# Side-chain swaps in a minibinder against UniProt B1L550

The target was the protein with UniProt accession B1L550, or possibly one domain of it.

Target sequence: MRLPEELLERARDIHSEAPSHRIKLDRVGSFGLKVPVEFKGFLLLAEADVWVSLPEGRRGVDLSRQVEAIYELSNPPKDPFSLCREAAISLLEKLNYADSSGVSIRFDAPLQDGESLKYYGVEISSIASDEIINKIRVEILGMTACPCTAELIRAYKSSEIAATHTQRSLGILEVSTKAEHPDPDKLASIIERAMSSPLRTYTKRPDEGGLVIRSLSNARLAEDVVREMIHLFLEEFGHLPEDTHILAAVRSMESVHMHDIYAERSFSLDEIRKEISSH

Starting minibinder sequence: GEIRVTVEIEKDGKRIRFEYTFTSPEELEKALKEIERIIRRAGADRVRITVEASSEEEAERLADELRELAERLGYDEIEVTREGNRFTVEAERE

The predicted pose of the binder on its target:
């Protein structure tokens, strides 16, 4: 059923009224929208959140205009990074009473893995005000091998046994910057290179053996995986603005324990450079 | 080299600034298309684009491209200023 449009002339505009309690709101929006995106030749289904700030003197947000803004830009499907930045700017422009707007987009990114694909998690956001802040979070699984157990077993039987426990570990890089979003494949590569070995979708036995040998030869503490992620990040993305903020973390699902190990460091580029140069 | 682009758009007194950094021609071409879409959709009254090019020759070429972009977007007051590898395109319309 569609109501007559003439009623709009007689009804109060509830959204533009002052609220009973004059309290500004930081995020008012529509969350969990399904949007199509094109990423590196793949058509993917992404999930998006859109929001704006609401000043203390305005009762409500035009929520249908928020949804309209992102859907108009998502048809035809396009690059999720462009969509994210363009939608954030469009929201702020369309809802001119807002001081800021935000868009986040989540999807699983395909990554070539030999003759097949594997996937890693991506969440991007753009927050627009008098400037735009772009954020990307990448999560990918890798393999880690414990160096402490490896050393103990080496000492027990010199060269007779080369062994340690290996496990899946979730690597995380999160970057917040005034520049455009970093390439997620490069972030995923940094995480995988910091691990003892990448995970594969499948391997044949000779390749599987090689992968295990690589992980044993590159055994690393979770702490050192995080340190290596930071080193590799600075090598690839040291050109970003100095106030760029990074979080590097690993959650290791230790195969010999009932619990996980976690290591994390957050920093700005100028902070970490001072720290490194002081040593 | 590297090319840095800073964009400021203004609509009804509200200003938004964003930037790009590139090392390849493919990245630059994609960013210019994105910038054009953003400006067109915003209906900006005023635009300022500042570029730090990798060479003086690249700066000259990019300045011409961005002037043409501003003309395609319908701006009638376009000013370009240059200082070596750096240039600024300012565009306004009524």
């Amino acid at each position: 059923m569609r109501l007559p449009e003439e009623l709009l002339e007689r009804a109060r505009d509830i959204h533009s009224e002052a609220p009973s309690h004059r309290i500004k709101l930081d995020r008012v929006g529509s969350f969990g929208l399904k949007v199509p995106v094109e990423f590196k030749g793949f058509l993917l289904l992404a999930e998006a959140d859109v929001w704006v700030s609401l000043p203390e003197g305005r009762r409500g947000v035009d929520l249908s205009r928020q949804v309209e803004a992102i859907y108009e830009l998502s048809n035809p499907p396009k690059d999720p990074f462009s969509l994210c930045r363009e939608a954030a700017i469009s929201l702020l422009e369309k809802l001119n009473y807002a001081d800021s707007s935000g868009v986040s987009i989540r999807f699983d990114a395909p990554l070539q893995d030999g003759e097949s694909l594997k996937y890693y998690g991506v969440e991007i956001s753009s927050i627009a005000s008098d400037e735009i802040i772009n954020k990307i979070r990448v999560e990918i699984l890798g393999m880690t091998a414990c160096p402490c157990t490896a050393e103990l077993i080496r000492a027990y039987k010199s060269s007779e046994i080369a062994a340690t426990h290996t496990q899946r570990s979730l690597g995380i890089l999160e970057v917040s910057t005034k520049a455009e979003h970093p390439d997620p494949d490069k972030l995923a590569s940094i995480i995988e290179r910091a691990m003892s070995s990448p995970l594969r979708t499948y391997t044949k036995r000779p390749d599987e053996g090689g992968l295990v040998i690589r992980s044993l030869s590159n055994a690393r503490l979770a702490e050192d995986v995080v340190r290596e992620m930071i080193h590799l990040f600075l090598e690839e993305f040291g050109h970003l603005p100095e106030d760029t903020h990074i979080l590097a973390a690993v959650r290791s699902m230790e195969s010999v324990h009932m619990h996980d190990i976690y290591a994390e460091r957050s920093f700005s580029l100028d902070e970490i450079r001072k720290e490194i140069s002081s040593h | 080299g590297e090319i840095r682009v800073t964009v400021e758009i203004e609509k009804d007194g509200k200003r938004i600034r964003f930037e790009y950094t590139f090392t390849s021609p493919e990245e630059l071409e994609k960013a210019l298309k994105e910038i054009e879409r953003i400006i067109r959709r915003a209906g900006a009254d005023r635009v300022r684009i500042t570029v730090e090019a990798s060479s003086e020759e690249e700066a000259e070429r990019l300045a011409d491209e961005l002037r043409e972009l501003a003309e395609r977007l319908g701006y009638d007051e376009i000013e370009v200023t240059r200082e070596g590898n750096r240039f600024t395109v300012e565009a306004e319309r009524e």

All structures and effects on binding described here were predicted by a model, not measured in a laboratory.

## The first helix and the second strand

The first candidate carried A42L, in the binder's first helix, and ranked about level with the starting design. Alanine had only grazed target E93, while leucine reached far enough to rest against both target I89 and E93. The added contact brought no predicted benefit, so the starting design remained the running best.

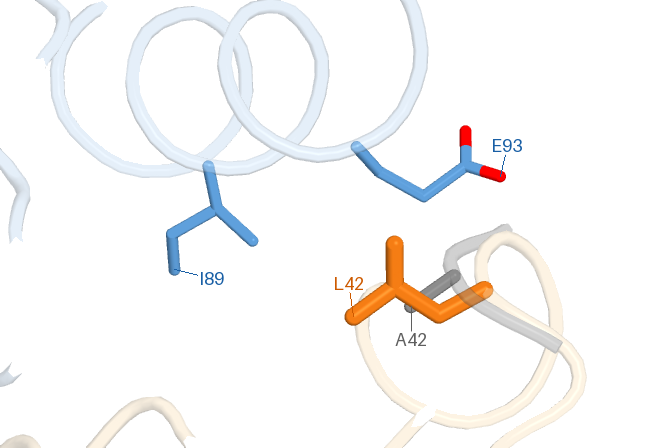
A42L beside target I89 and E93, with the old side chain in gray, the new one in orange and target residues in blue. Only one of the repeated predictions is pictured each time, with dashes for its possible hydrogen bonds; the text goes by what most predictions agree on, which may be fewer bonds.

E27Y/A42K, both in the same helix, ranked far worse and was dropped. Binder E27 had made no lasting contact with the target, and A42 very little. With tyrosine and lysine in their places, the model could no longer position the binder reliably, leaving no contacts to show which swap was responsible.

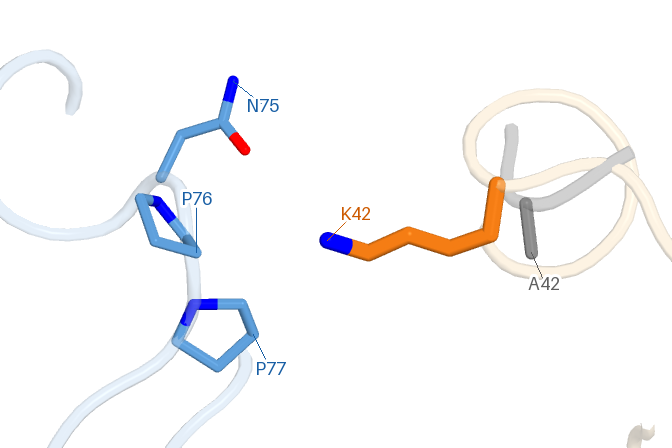
A42K, with the old binder laid onto the new pose, near target N75, P76 and P77.

With E19L/T21R/A42T, the modelled interaction got stronger. On the binder's second strand, E19 had lain against target K178. Leucine kept that contact, added target A179 and formed a backbone-to-backbone hydrogen bond with target E180. Further along, R21 retained threonine's backbone hydrogen bond to target E180, bonded to the backbone of target H239 where threonine had simply leaned on that residue, and reached target P241.

In the helix, T42 settled against target E93, while binder K30 lost its salt bridge to target D79. A closer fit along the strand may explain the gain, but no swap was tested alone. All three entered the running best.

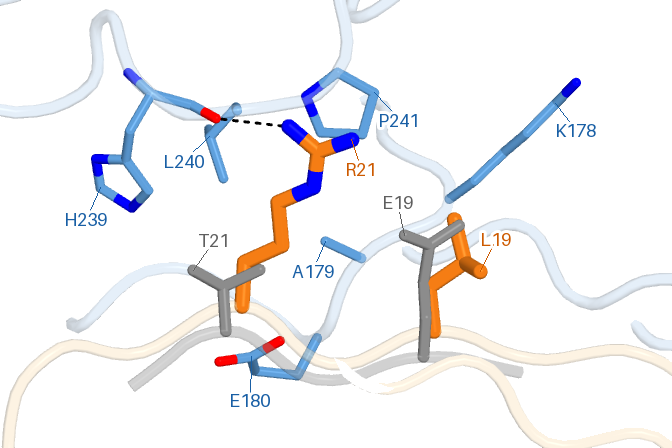
T21R and E19L with target K178, A179, E180, H239, L240 and P241.

R41L, in the helix, was expected to reduce affinity and was not kept. Arginine had formed a salt bridge with target E72 and touched target L73. Leucine still met L73, along with target E86 and S90, but had no charge to offer E72. Elsewhere, binder K30 regained its salt bridge, F18 lost touch with target I89, and binder K14 and E34 lost hydrogen bonds to target A98 and S82, respectively. The cost may have come from the missing charge or from these wider shifts.

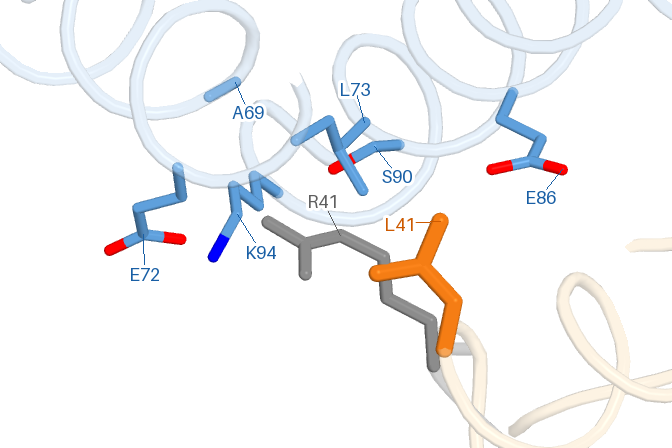
R41L among target A69, E72, L73, E86, S90 and K94.

The single helix swap A31I ranked better and joined the running best. Alanine had no consistent contact with the target, and isoleucine only brushed target E180, so the contacts explain little. A larger hydrophobic side chain might steady the helix against the binder's own strands, though that is conjecture.

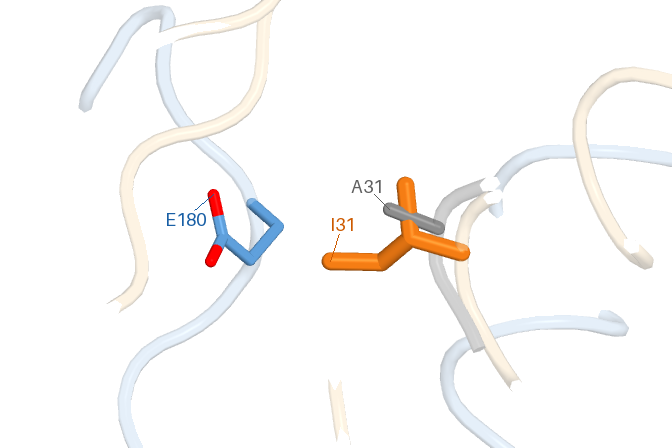
A31I and target E180.

For F18M/R41W, the modelled interaction became far weaker, and neither swap was retained. On the strand, F18 had sat against the hydrophobic target residues I89 and I132. In the running best, R41 had paired with target E72, touched target L73 and hydrogen-bonded to target S90 and the backbone of target A69. The candidate had no dependable bound arrangement. Losing the phenyl ring, exchanging arginine's polar tip for a bulky indole, or both could have caused this.

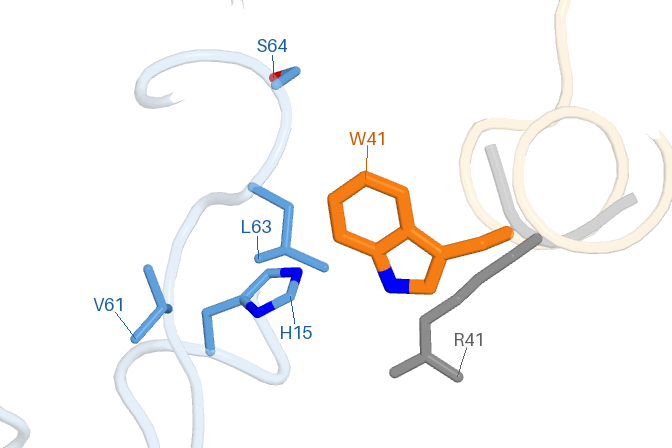
R41W, with the old binder laid onto the new pose, near target H15, V61, L63 and S64.

The strand swaps R15N/L19Q left predicted affinity essentially unchanged, and the running best stood. Binder position 15 skimmed target S129 and D130 as either arginine or asparagine. Q19 stayed against target K178 but gave up leucine's contact with target A179, which suggests that this contact was not essential.

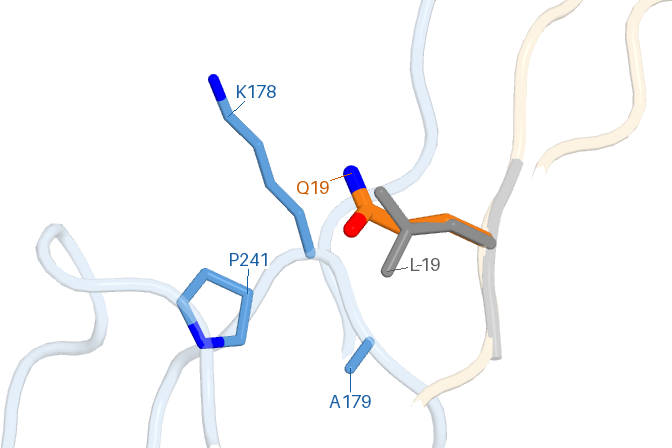
L19Q with target K178, A179 and P241.

## Around target I89 and H239

I31A/T42F ranked slightly better and became the running best. Returning binder position 31 to alanine removed its faint contact with target E180, and binder E27 no longer sat close to that like-charged residue. Where T42 had met only target E93, phenylalanine also covered target I89, and binder K11 gained a salt bridge to E93. Since isoleucine had earlier outranked alanine at position 31, F42 may have made up for the reversal, although T42F was not tested alone.

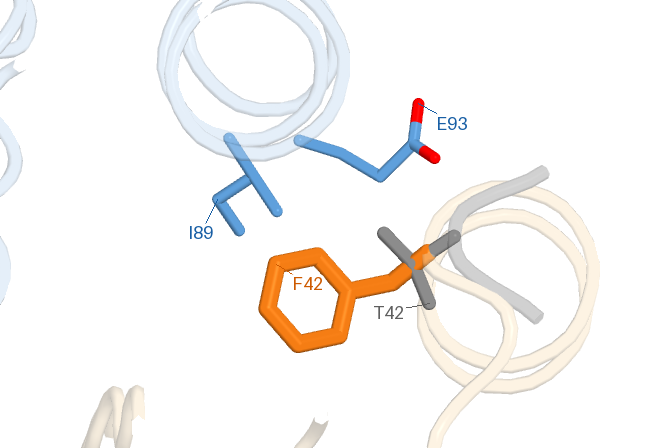
T42F beside target I89 and E93.

R21I/A31I was expected to enhance affinity, and both swaps were carried forward. I21 lost arginine's hydrogen bond to the backbone of target H239 but nestled against target A179, H239 and P241, keeping its backbone bond to target E180. Branched hydrophobic side chains generally suit strands, as well as surfaces made of alanine and proline.

Binder I31 again grazed target E180, and binder E27 was once more near that residue. Binder R4 picked up a hydrogen bond to the backbone of target H239, and binder K30 came against target D79. Because A31I had already helped by itself, the share owed to I21 remained uncertain.

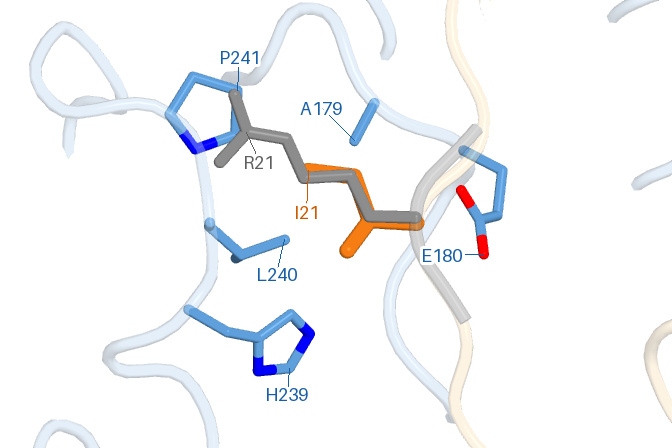
R21I with target A179, E180, H239, L240 and P241.

## Around target L92 and E93

I16N, on the second strand, was expected to reduce affinity sharply and was discarded. Isoleucine had been tucked against target L92 and I132, whereas with asparagine the model found no convincing placement for the binder. The two side chains are of broadly similar size, so the likely problem was a polar amide facing a hydrophobic patch that offered it little hydrogen bonding.

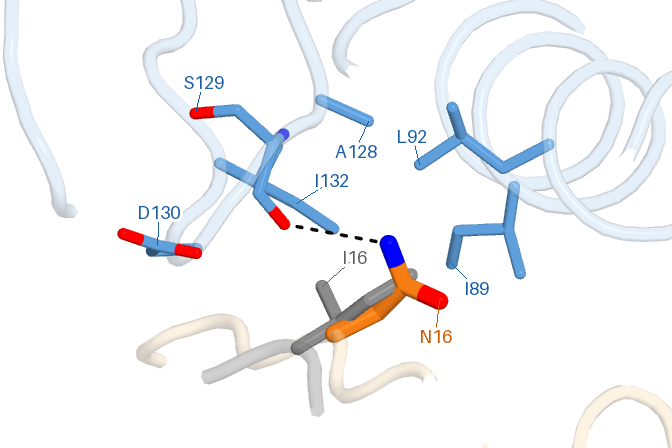
I16N with target I89, L92, A128, S129, D130 and I132.

F42W weakened the modelled interaction, so phenylalanine stayed. Tryptophan preserved the contacts with target I89 and E93 and added a hydrogen bond to the I89 backbone. However, binder K11 lost its salt bridge to target E93, and binder I16 shifted from target L92 and I132 to target E131. The larger ring may have disturbed its neighbours at a cost greater than the value of the new bond.

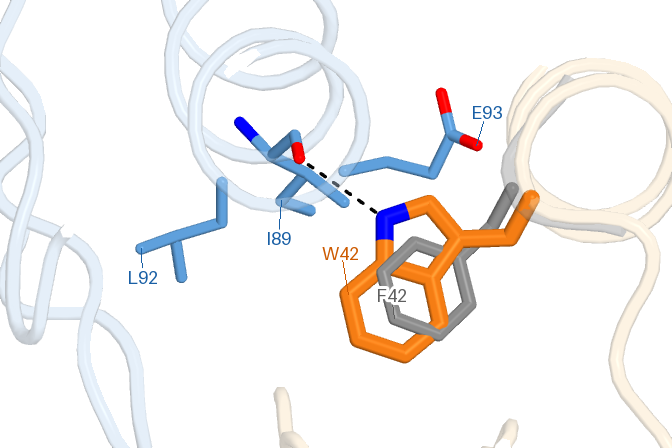
F42W beside target I89, L92 and E93.

With K14R/E27K, the modelled interaction grew slightly stronger, making this the running best. On the strand, K14 had hydrogen-bonded to the backbone of target L92, N96 and A98. Arginine kept the bonds to N96 and A98 and lay against L92. In the helix, E27 had placed a negative charge near target E180, while K27 made no persistent contact. Relief of that repulsion is a plausible explanation, but it could not be separated from the effect of R14.

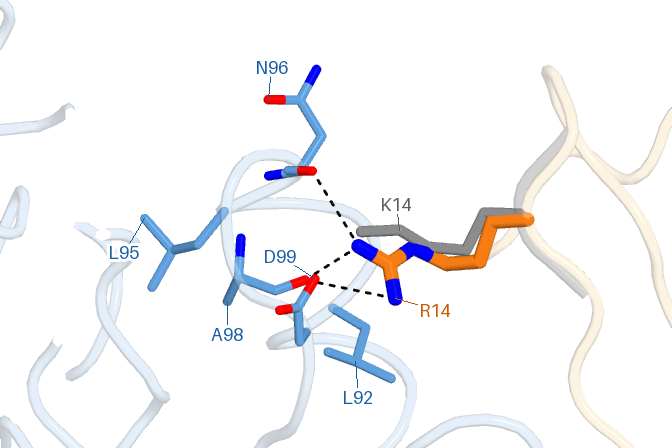
K14R with target L92, L95, N96, A98 and D99.

## The second strand and its surroundings

I21V made no appreciable difference to the ranking and was not adopted. Valine maintained the backbone bond to target E180 and the contacts with target A179 and H239, but fell short of target P241. The smaller branched side chain apparently sufficed.

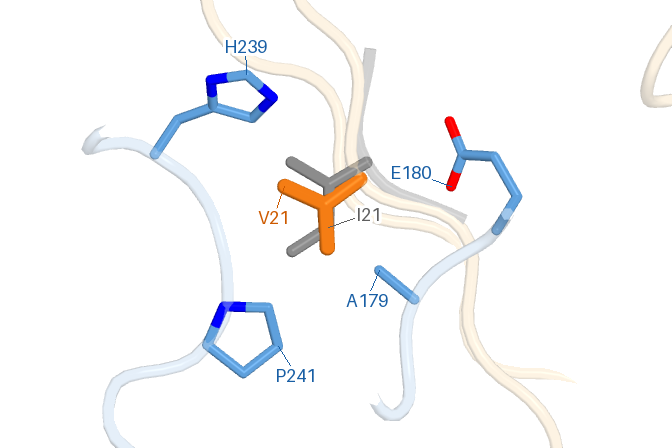
I21V with target A179, E180, H239 and P241.

E2H/R15Y ranked far worse, leaving the running best unchanged. Binder E2, in a loop, had made only glancing contact with target H239, as had binder R15 with target S129 and D130. After the swaps, the binder's placement was too uncertain to interpret. Such light contacts do not explain so large a drop, and neither swap could be singled out.

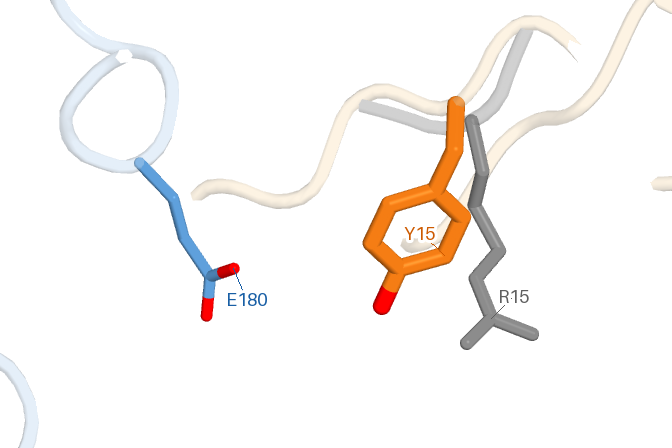
R15Y, with the old binder laid onto the new pose, near target E180.

L19M/I31Y/R41L was expected to leave affinity about the same and was not taken forward. M19 kept leucine's contacts with target K178 and A179 but lost the backbone bond to target E180. Y31 rested against E180, whereas I31 had no stable target contact in the running best. Binder R41 had by now touched only target L73, to which leucine added target E86.

Meanwhile, binder I16 traded target L92 and I132 for target I89 and E131, and binder R14 hydrogen-bonded to the backbone of target L92 instead of lying against it. R41L had ranked worse alone, so its companions may have compensated, or arginine may have mattered less without its salt bridge.

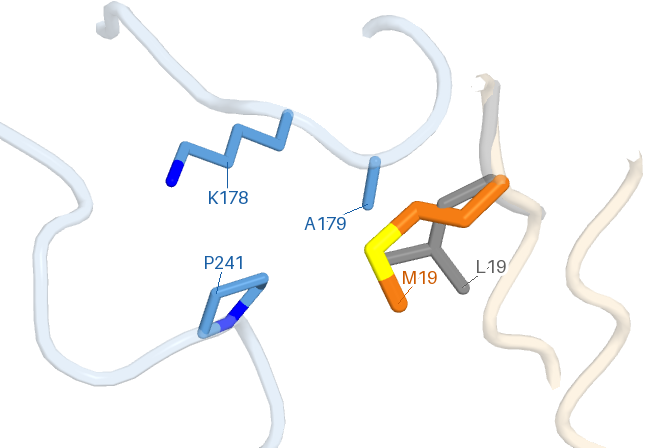
L19M with target K178, A179 and P241.

## The interface as a whole

The best design overall came from the K14R/E27K candidate. It differed from the starting design by K14R/E19L/T21I/E27K/A31I/A42F, ranked far better, and had a confidently predicted interface.

Final sequence: GEIRVTVEIEKDGRRIRFLYIFTSPEKLEKILKEIERIIRRFGADRVRITVEASSEEEAERLADELRELAERLGYDEIEVTREGNRFTVEAERE

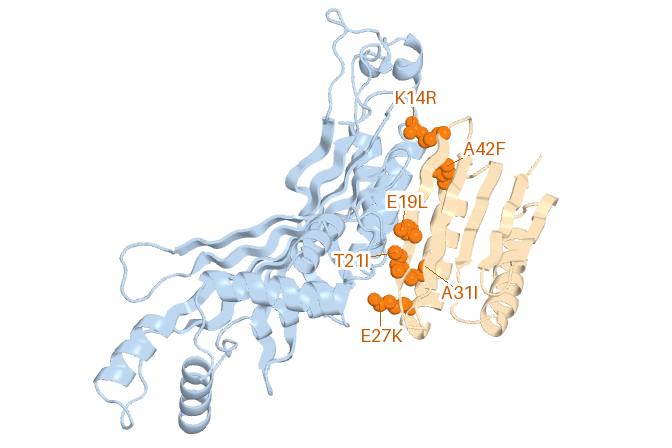
The whole final complex, with the target in pale blue, the binder in pale orange and side chains that differ from the start as orange spheres.

The predictions favored a binder strand that paired with the target's backbone, through R17 to target D130 and I132 and through L19 to target E180. They also favored hydrophobic side chains over target I89, L92 and I132, supplied by binder I16, F18, I38 and F42, with the clearest evidence at I16. At binder position 42, phenylalanine was preferred to tryptophan, and leucine offered nothing over alanine. Position 21 accepted isoleucine or valine, position 19 seemed tolerant, and position 31 favored isoleucine over alanine despite hardly meeting the target.

Around this center, the best model placed a long basic side chain at binder position 14 against the backbone of target N96 and A98. It paired binder K11, K30, E34 and R37 with target E93, D79, R85 and E86, respectively, although those binder positions were never varied. Arginine was the safer choice at binder position 41, and removing the acid at position 27 may have helped.

The predictions argued against a polar side chain such as asparagine at binder position 16 and against extra bulk at position 42 that disturbed neighbouring contacts. They also strongly disfavored E27Y/A42K, F18M/R41W and E2H/R15Y, each of which could be judged only as a pair.